Side-chain edits in a nanobody against an ABM domain-containing protein

The target was an ABM domain-containing protein: MSNQVFNTVKVQAAPGCSDELGKQLQKIVDTLRELPGCDSYMVDRCPEDDTRWTVSAHWQSEAAMQAHFNCPEVQGFIGLIDSRLANAVDFNSFPIV

The starting nanobody, numbered sequentially along its chain, was: QLQLVESGGGLVQAGGSLRLSCTASGFGLAMGWFRQGPGKEREFVASIWWTDGITYYADSVKGRFTISRDNAKNTLYLQMNSLKSEDTAVYYCATFRLFTLGDPTESDVGYWGKGTRVTVSS

Predicted complex (target, then binder):
Amino acid sequence: MSNQVFNTVKVQAAPGCSDELGKQLQKIVDTLRELPGCDSYMVDRCPEDDTRWTVSAHWQSEAAMQAHFNCPEVQGFIGLIDSRLANAVDFNSFPIV
Amino acid sequence: QLQLVESGGGLVQAGGSLRLSCTASGFGLAMGWFRQGPGKEREFVASIWWTDGITYYADSVKGRFTISRDNAKNTLYLQMNSLKSEDTAVYYCATFRLFTLGDPTESDVGYWGKGTRVTVSS
């Protein structure tokens, strides 16, 4: 039985920036989705708080997921803080119990 | 599970040097060192971005400590020079999961090592 390999990035929009944040998140995810071993990478707006976003991905292996964290494309999430679109980016590399 | 194992701690006289190592079973975007002195809260020491190598230091260690990495060996280092008695602490390796504009705190950490003790005698 294979492990379900999954990561989540939670992003808090800066005031007034949530719509633009969503657009930038989709651009980042479109790039990351093409990385080796990626089964899916999705962007979802929190229905209870439209300033919060969840980006989630499924991977063929733990190694593929860990390798993508070393790719420069992942820096796009941190760039959201520098550009003041986001106040916080919270990574979760190991959601499987 | 992500695992972090520190080594290199020990007893050293003031003015001396030690090099700490941390081997990791996997990586985050940034890793770093924290320390906890006797009767004190755990405090940030230094951090390094794993991809572009940008470093940050607590004011108390700037110019004396150097953080570095070896991606081929999955190893994080802390070179500690000009050691002072106030550097006495248990030093912890850490990976960061939460990123904000502020200075790193222990609440930003995803995974901790078990620590290695450094004692600086005067």

All structures and outcomes described here were predicted by computation, and none was checked by experiment.

The first step, Y111I, left the nanobody about level with the starting design. Neither Tyr111 nor Ile111 held a steady contact with the target. Elsewhere, binder Trp50 gained a hydrogen bond and packing with target Asn70, but with no net benefit, so the starting design remained the template for further edits.

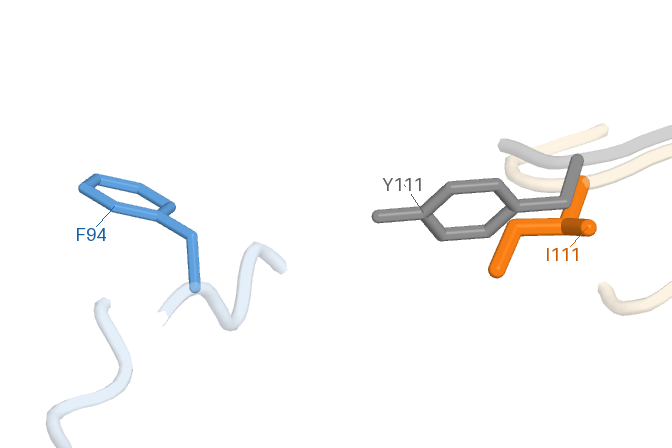
Y111I is shown near target Phe94, with the old side chain gray, the new one orange and the target blue. Each close-up shows one of several predicted models, with close polar atoms joined by dashes; the discussion ignores those that don't recur across predictions.

The edit F99M caused a large predicted loss and was discarded. Binder Phe99 had rested against target Ile78 and Phe91 while its backbone hydrogen-bonded to that of target Val89. With methionine, the nanobody could not be placed reliably, which suggested that a flexible chain was a poor substitute for the rigid, flat ring.

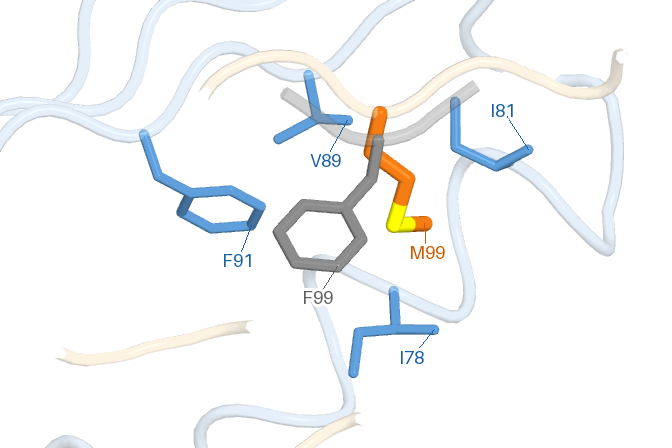
F99M is shown with target Ile78, Ile81, Val89 and Phe91.

Next came L29W, which was inferior by the score and was also dropped. Binder Leu29 had sat against a hydrophobic patch formed by target Phe69, Val74 and Phe91. The tryptophan variant had no dependable modelled pose, perhaps because its double ring was too large for the space.

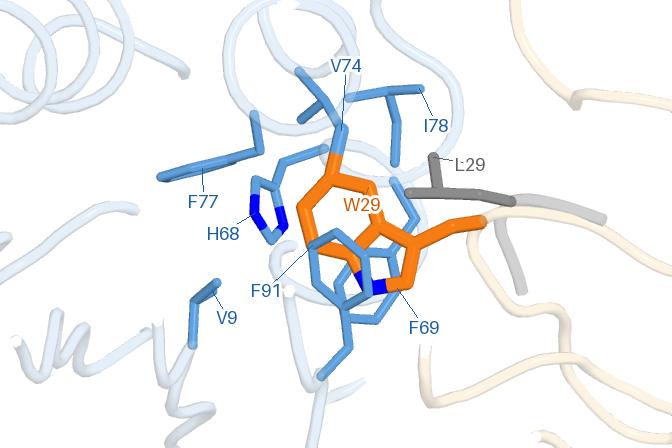
L29W is shown among target residues including Phe69, Val74, Phe77 and Phe91.

D103E gave a predicted gain, and this variant became the template. The edit kept the negative charge and lengthened the binder side chain by one methylene group. Neither Asp103 nor Glu103 touched the target consistently, so the contacts did not explain the improvement.

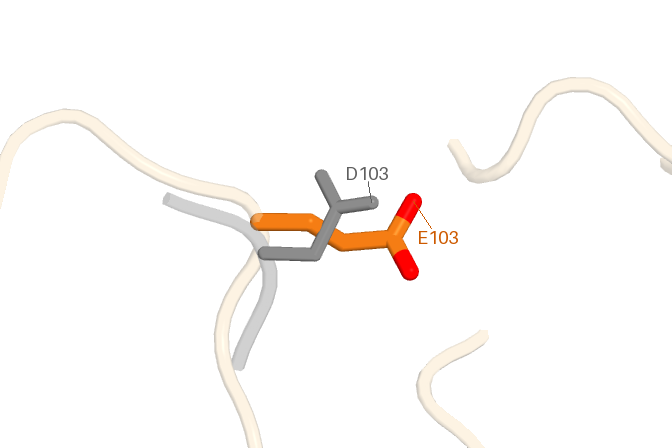
D103E is shown with no target residue close enough to draw.

With T51Y the design scored much as before, and threonine stayed. Binder Thr51 had both packed against and hydrogen-bonded to Gln75, on a target helix. Tyrosine kept the packing without the hydrogen bond, implying that the bond was worth little or that the ring compensated for it.

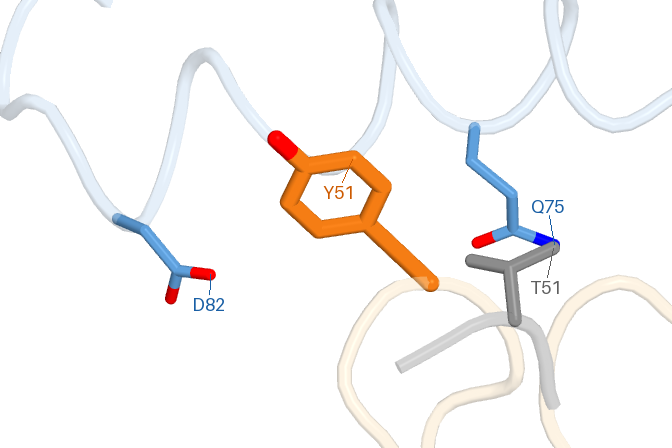
T51Y is shown with target Gln75 and Asp82, the old binder overlaid on the new pose.

The step L29F was neutral and was not retained. Binder Phe29 met the same target residues as leucine had: Phe69, Val74 and Phe91. Taken with the tryptophan result, this suggested that the patch could accommodate a single aromatic ring but offered no reward for extra bulk.

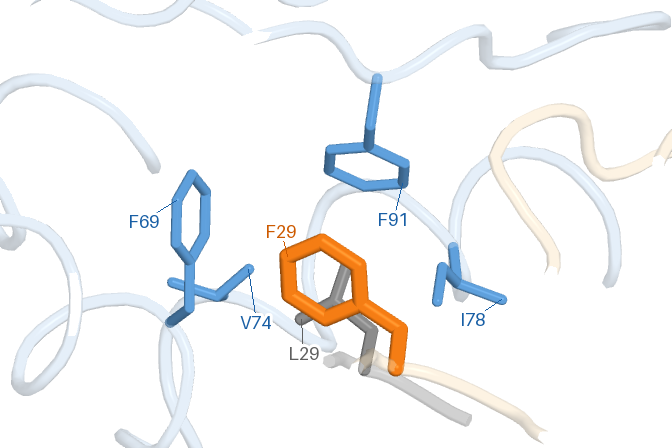
L29F is shown with target Phe69, Val74, Ile78 and Phe91.

A predicted loss followed F99Y, so the template kept phenylalanine. Tyrosine preserved the packing against target Ile78 and Phe91 and the backbone bond to target Val89. The contacts therefore gave no clear cause, although placing a polar hydroxyl in hydrophobic surroundings may have carried a cost.

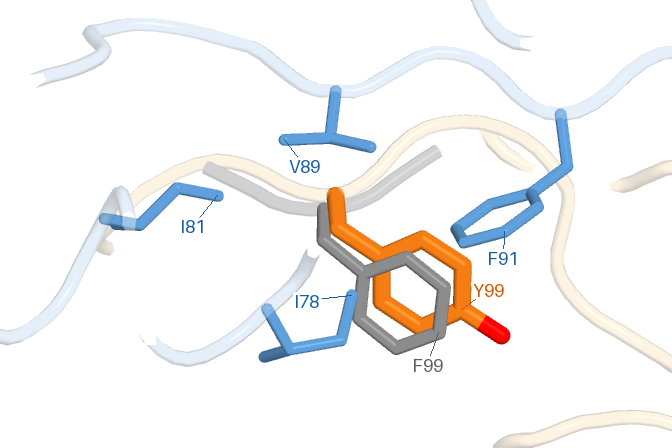
F99Y is shown with target Ile78, Ile81, Val89 and Phe91.

The L98R variant was superior by the score and replaced the template. Binder Leu98 had lain against Asp90, on a target strand, and Arg98 did the same. No salt bridge appeared between them, but a positive side chain plausibly suited this acidic neighbour better than a hydrocarbon did. Binder Gln1 also gained a contact with target Val97, which may have contributed.

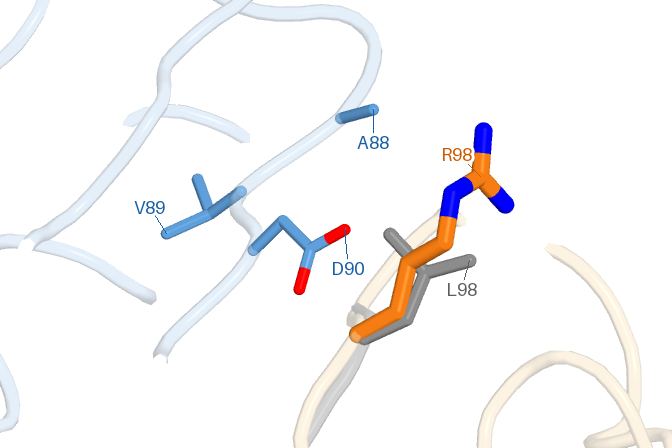
L98R is shown beside target Ala88, Val89 and Asp90.

W49R produced a large predicted gain and was carried forward. Binder Trp49 had packed against target Ile78, whereas Arg49 formed a salt bridge with Asp82 on a target helix. Arginine carries its positive charge at the end of a long chain, and pairing it with this carboxylate was apparently worth much more than the hydrophobic contact given up.

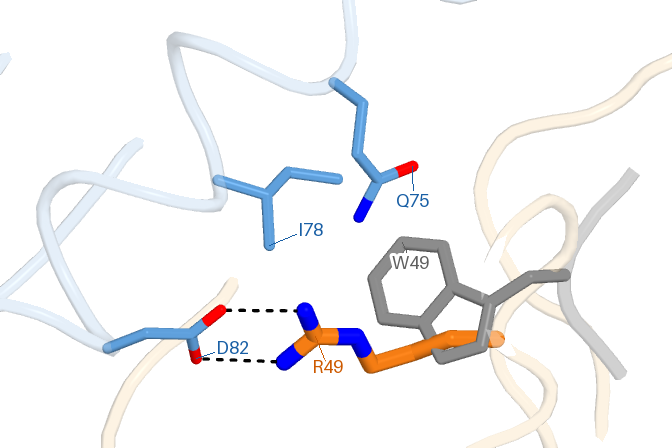
W49R is shown with target Gln75, Ile78 and Asp82.

At the same position, R49V was inferior to the new template by the score, and arginine was kept. The salt bridge to target Asp82 disappeared, and the short, uncharged valine only grazed target Gln75. This supported the inference that arginine had contributed through its charge pair, beyond simply removing a bulky tryptophan.

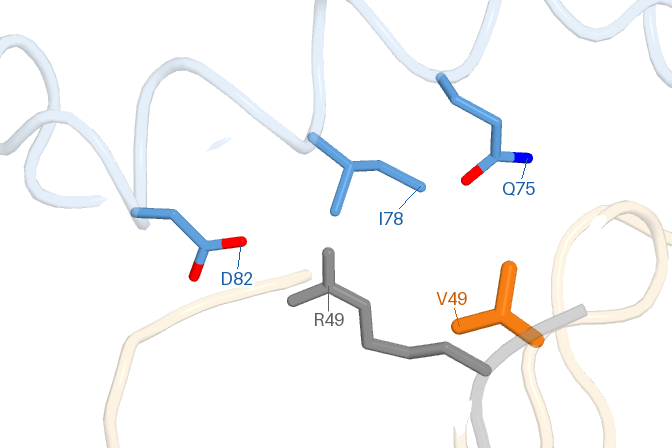
R49V is shown with target Gln75, Ile78 and Asp82.

The edit E103P made no appreciable difference, and Glu103 remained in the binder. Neither residue had a lasting contact with the target. Since proline served about as well as glutamate, the earlier gain at this position probably did not depend on a negative charge.

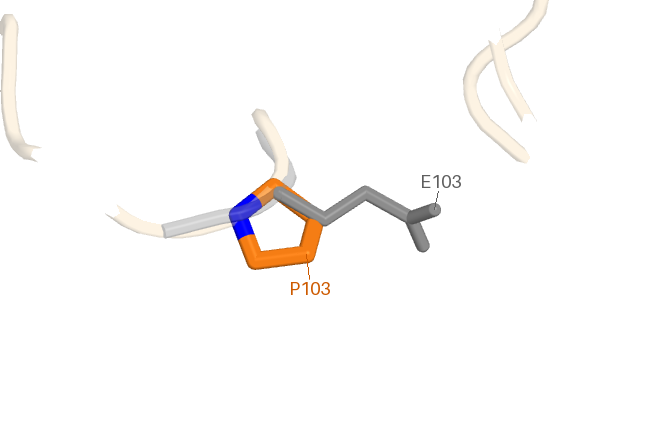
E103P is shown with no target residue within drawing range.

T100K came out roughly even with the template and was not adopted. Binder Thr100 had packed against target Ala88, while lysine only brushed target Ile81, Asn87 and Ala88. Neighbouring binder Arg98 gained a salt bridge to target Asp90, which may have offset the looser packing.

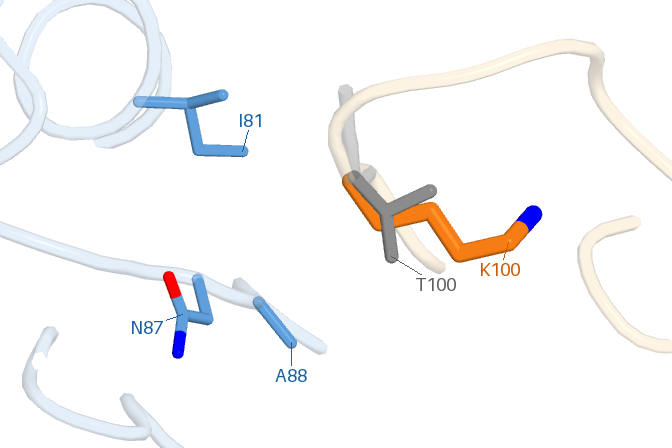
T100K is shown with target Ile81, Asn87 and Ala88.

The F99T variant was far inferior by the score and was set aside. Threonine retained the backbone hydrogen bond to target Val89 but lost the packing against target Ile78 and Phe91. Backbone pairing alone thus seemed insufficient when the side chain was too small to reach the hydrophobic surface.

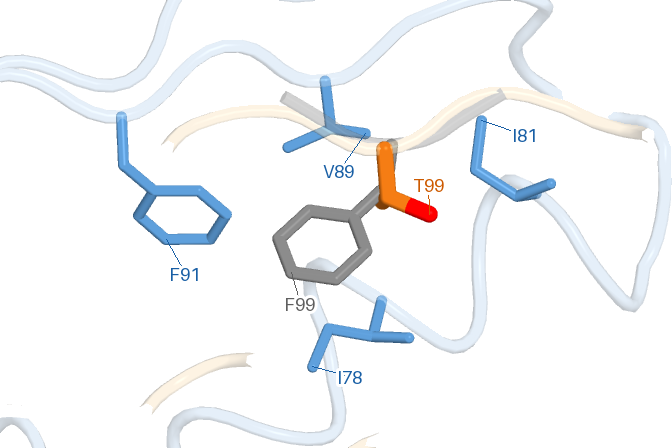
F99T is shown with target Ile78, Ile81, Val89 and Phe91.

R97S brought neither a clear predicted gain nor a loss, and the template stood. Binder Arg97 had made a salt bridge with target Asp90 and a backbone-to-backbone hydrogen bond with target Phe91. Serine kept only the latter. This salt bridge appeared dispensable, possibly because binder Arg98 still supplied a positive charge nearby.

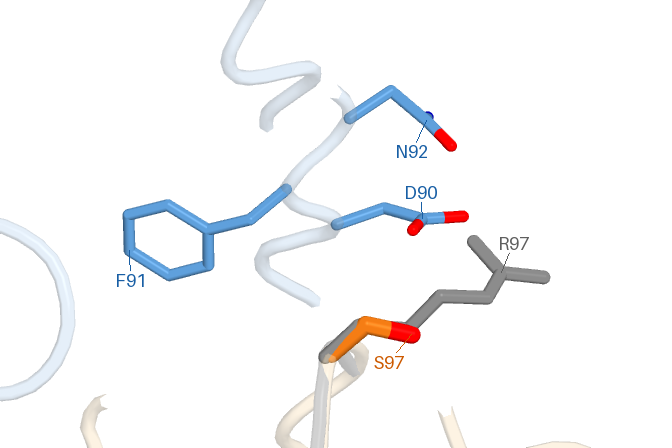
R97S is shown beside target Asp90, Phe91 and Asn92.

After T51I the score was essentially unchanged, and the edit was not kept. Isoleucine exchanged the hydrogen bond between binder Thr51 and target Gln75 for packing against target Pro72 and Gln75. As with tyrosine, packing seemed an adequate replacement for the polar contact.

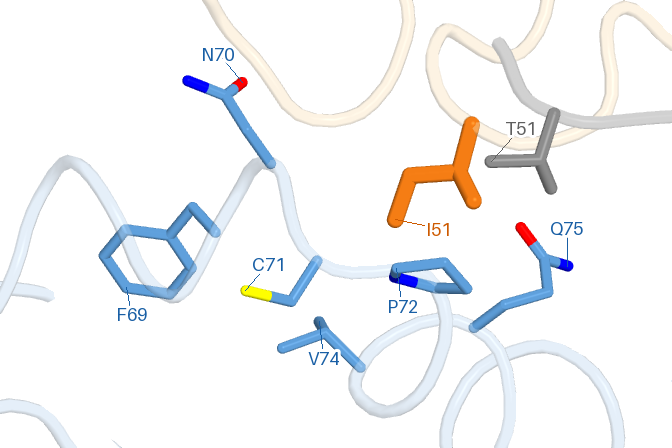
T51I is shown among target residues including Asn70, Pro72 and Gln75.

The step F99W led to a predicted loss and was rejected. Like phenylalanine, tryptophan contacted target Ile78 and Phe91 and kept the backbone bond to target Val89. With the partners unchanged, one possible explanation was that the larger ring fitted them less comfortably.

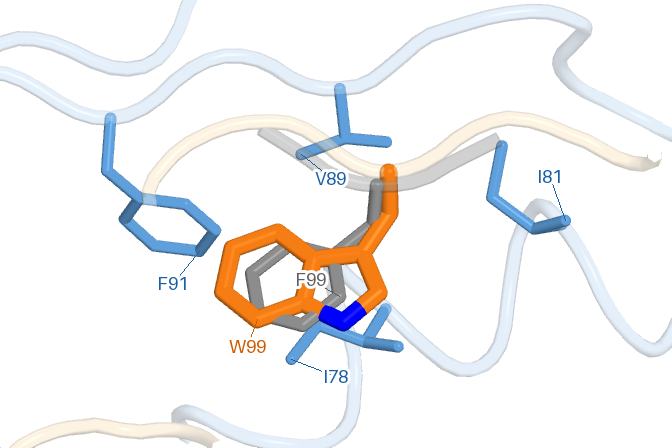
F99W is shown with target Ile78, Ile81, Val89 and Phe91.

T100F resulted in a large predicted loss, leaving threonine in place. Both binder side chains packed against target Ala88, so the contacts did not account for the drop. A rigid ring may have been hard to accommodate where the small threonine fitted and the flexible lysine could bend away.

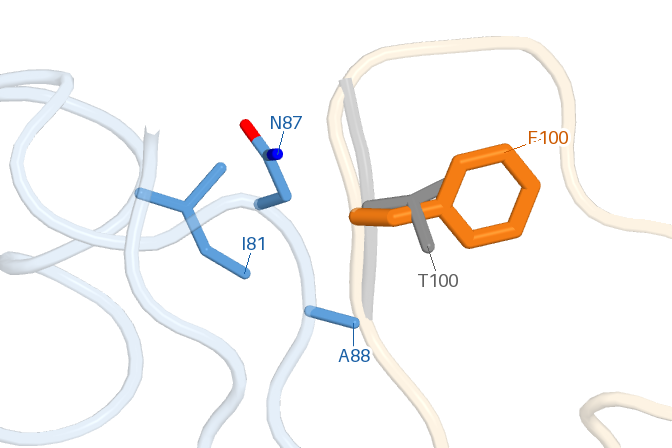
T100F is shown with target Ile81, Asn87 and Ala88.

Y111I, tried again on the current template, was once more neutral and was not taken up. By now binder Tyr111 lay against target Val97 and hydrogen-bonded to its backbone, whereas isoleucine made only glancing contact with that residue. These interactions at the end of the target chain seemed to add little.

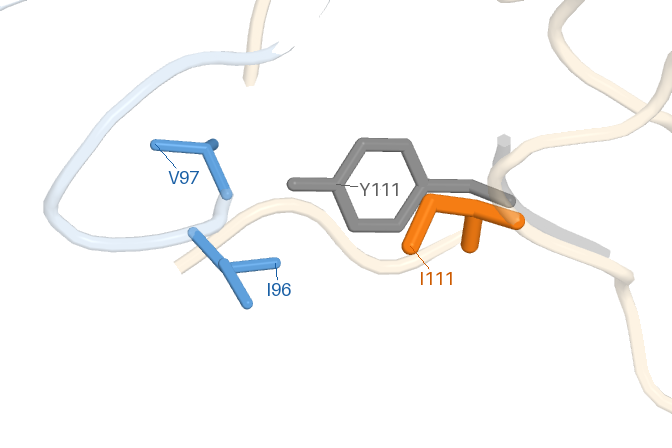
Y111I is shown with target Ile96 and Val97.

The best design overall carried D103E, L98R and W49R, was far superior to the start by the score, and had a confidently predicted interface. Its sequence was: QLQLVESGGGLVQAGGSLRLSCTASGFGLAMGWFRQGPGKEREFVASIRWTDGITYYADSVKGRFTISRDNAKNTLYLQMNSLKSEDTAVYYCATFRRFTLGEPTESDVGYWGKGTRVTVSS

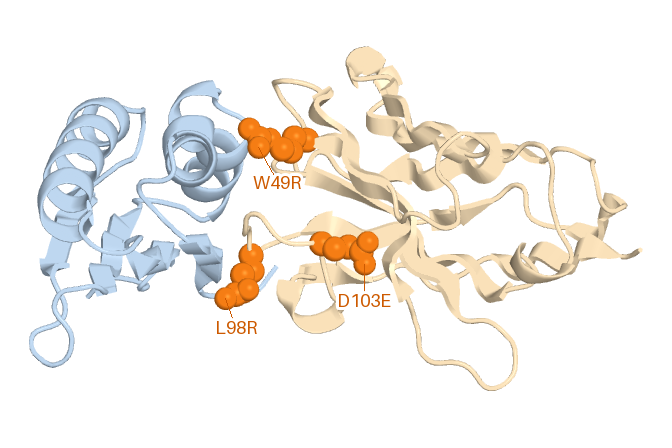
The final complex is shown with the target pale blue, the binder pale orange and the side chains that differ from the start as orange spheres.

Taken together, the predictions favored a binder that paired its backbone at positions 97 and 99 with the target strand at Phe91 and Val89, and set a phenylalanine at position 99 against target Ile78 and Phe91. They also favored arginine at binder positions 49 and 98, facing target Asp82 and Asp90 respectively, with the larger benefit at 49. Leucine or phenylalanine suited binder position 29 near target Phe91, and a small threonine sufficed at 100 against target Ala88. Binder Leu101 contacted target Ile81 and Arg84 but was never varied.

Binder positions 51, 97 and 111 tolerated the replacements tried, even when a hydrogen bond or salt bridge was lost, while 103 did better with glutamate than aspartate for no evident structural reason. The binder choices that the predictions disfavored were tryptophan at 29, tryptophan or valine in place of Arg49, phenylalanine at 100, and every tested substitute for Phe99, most of all the nonaromatic methionine and threonine.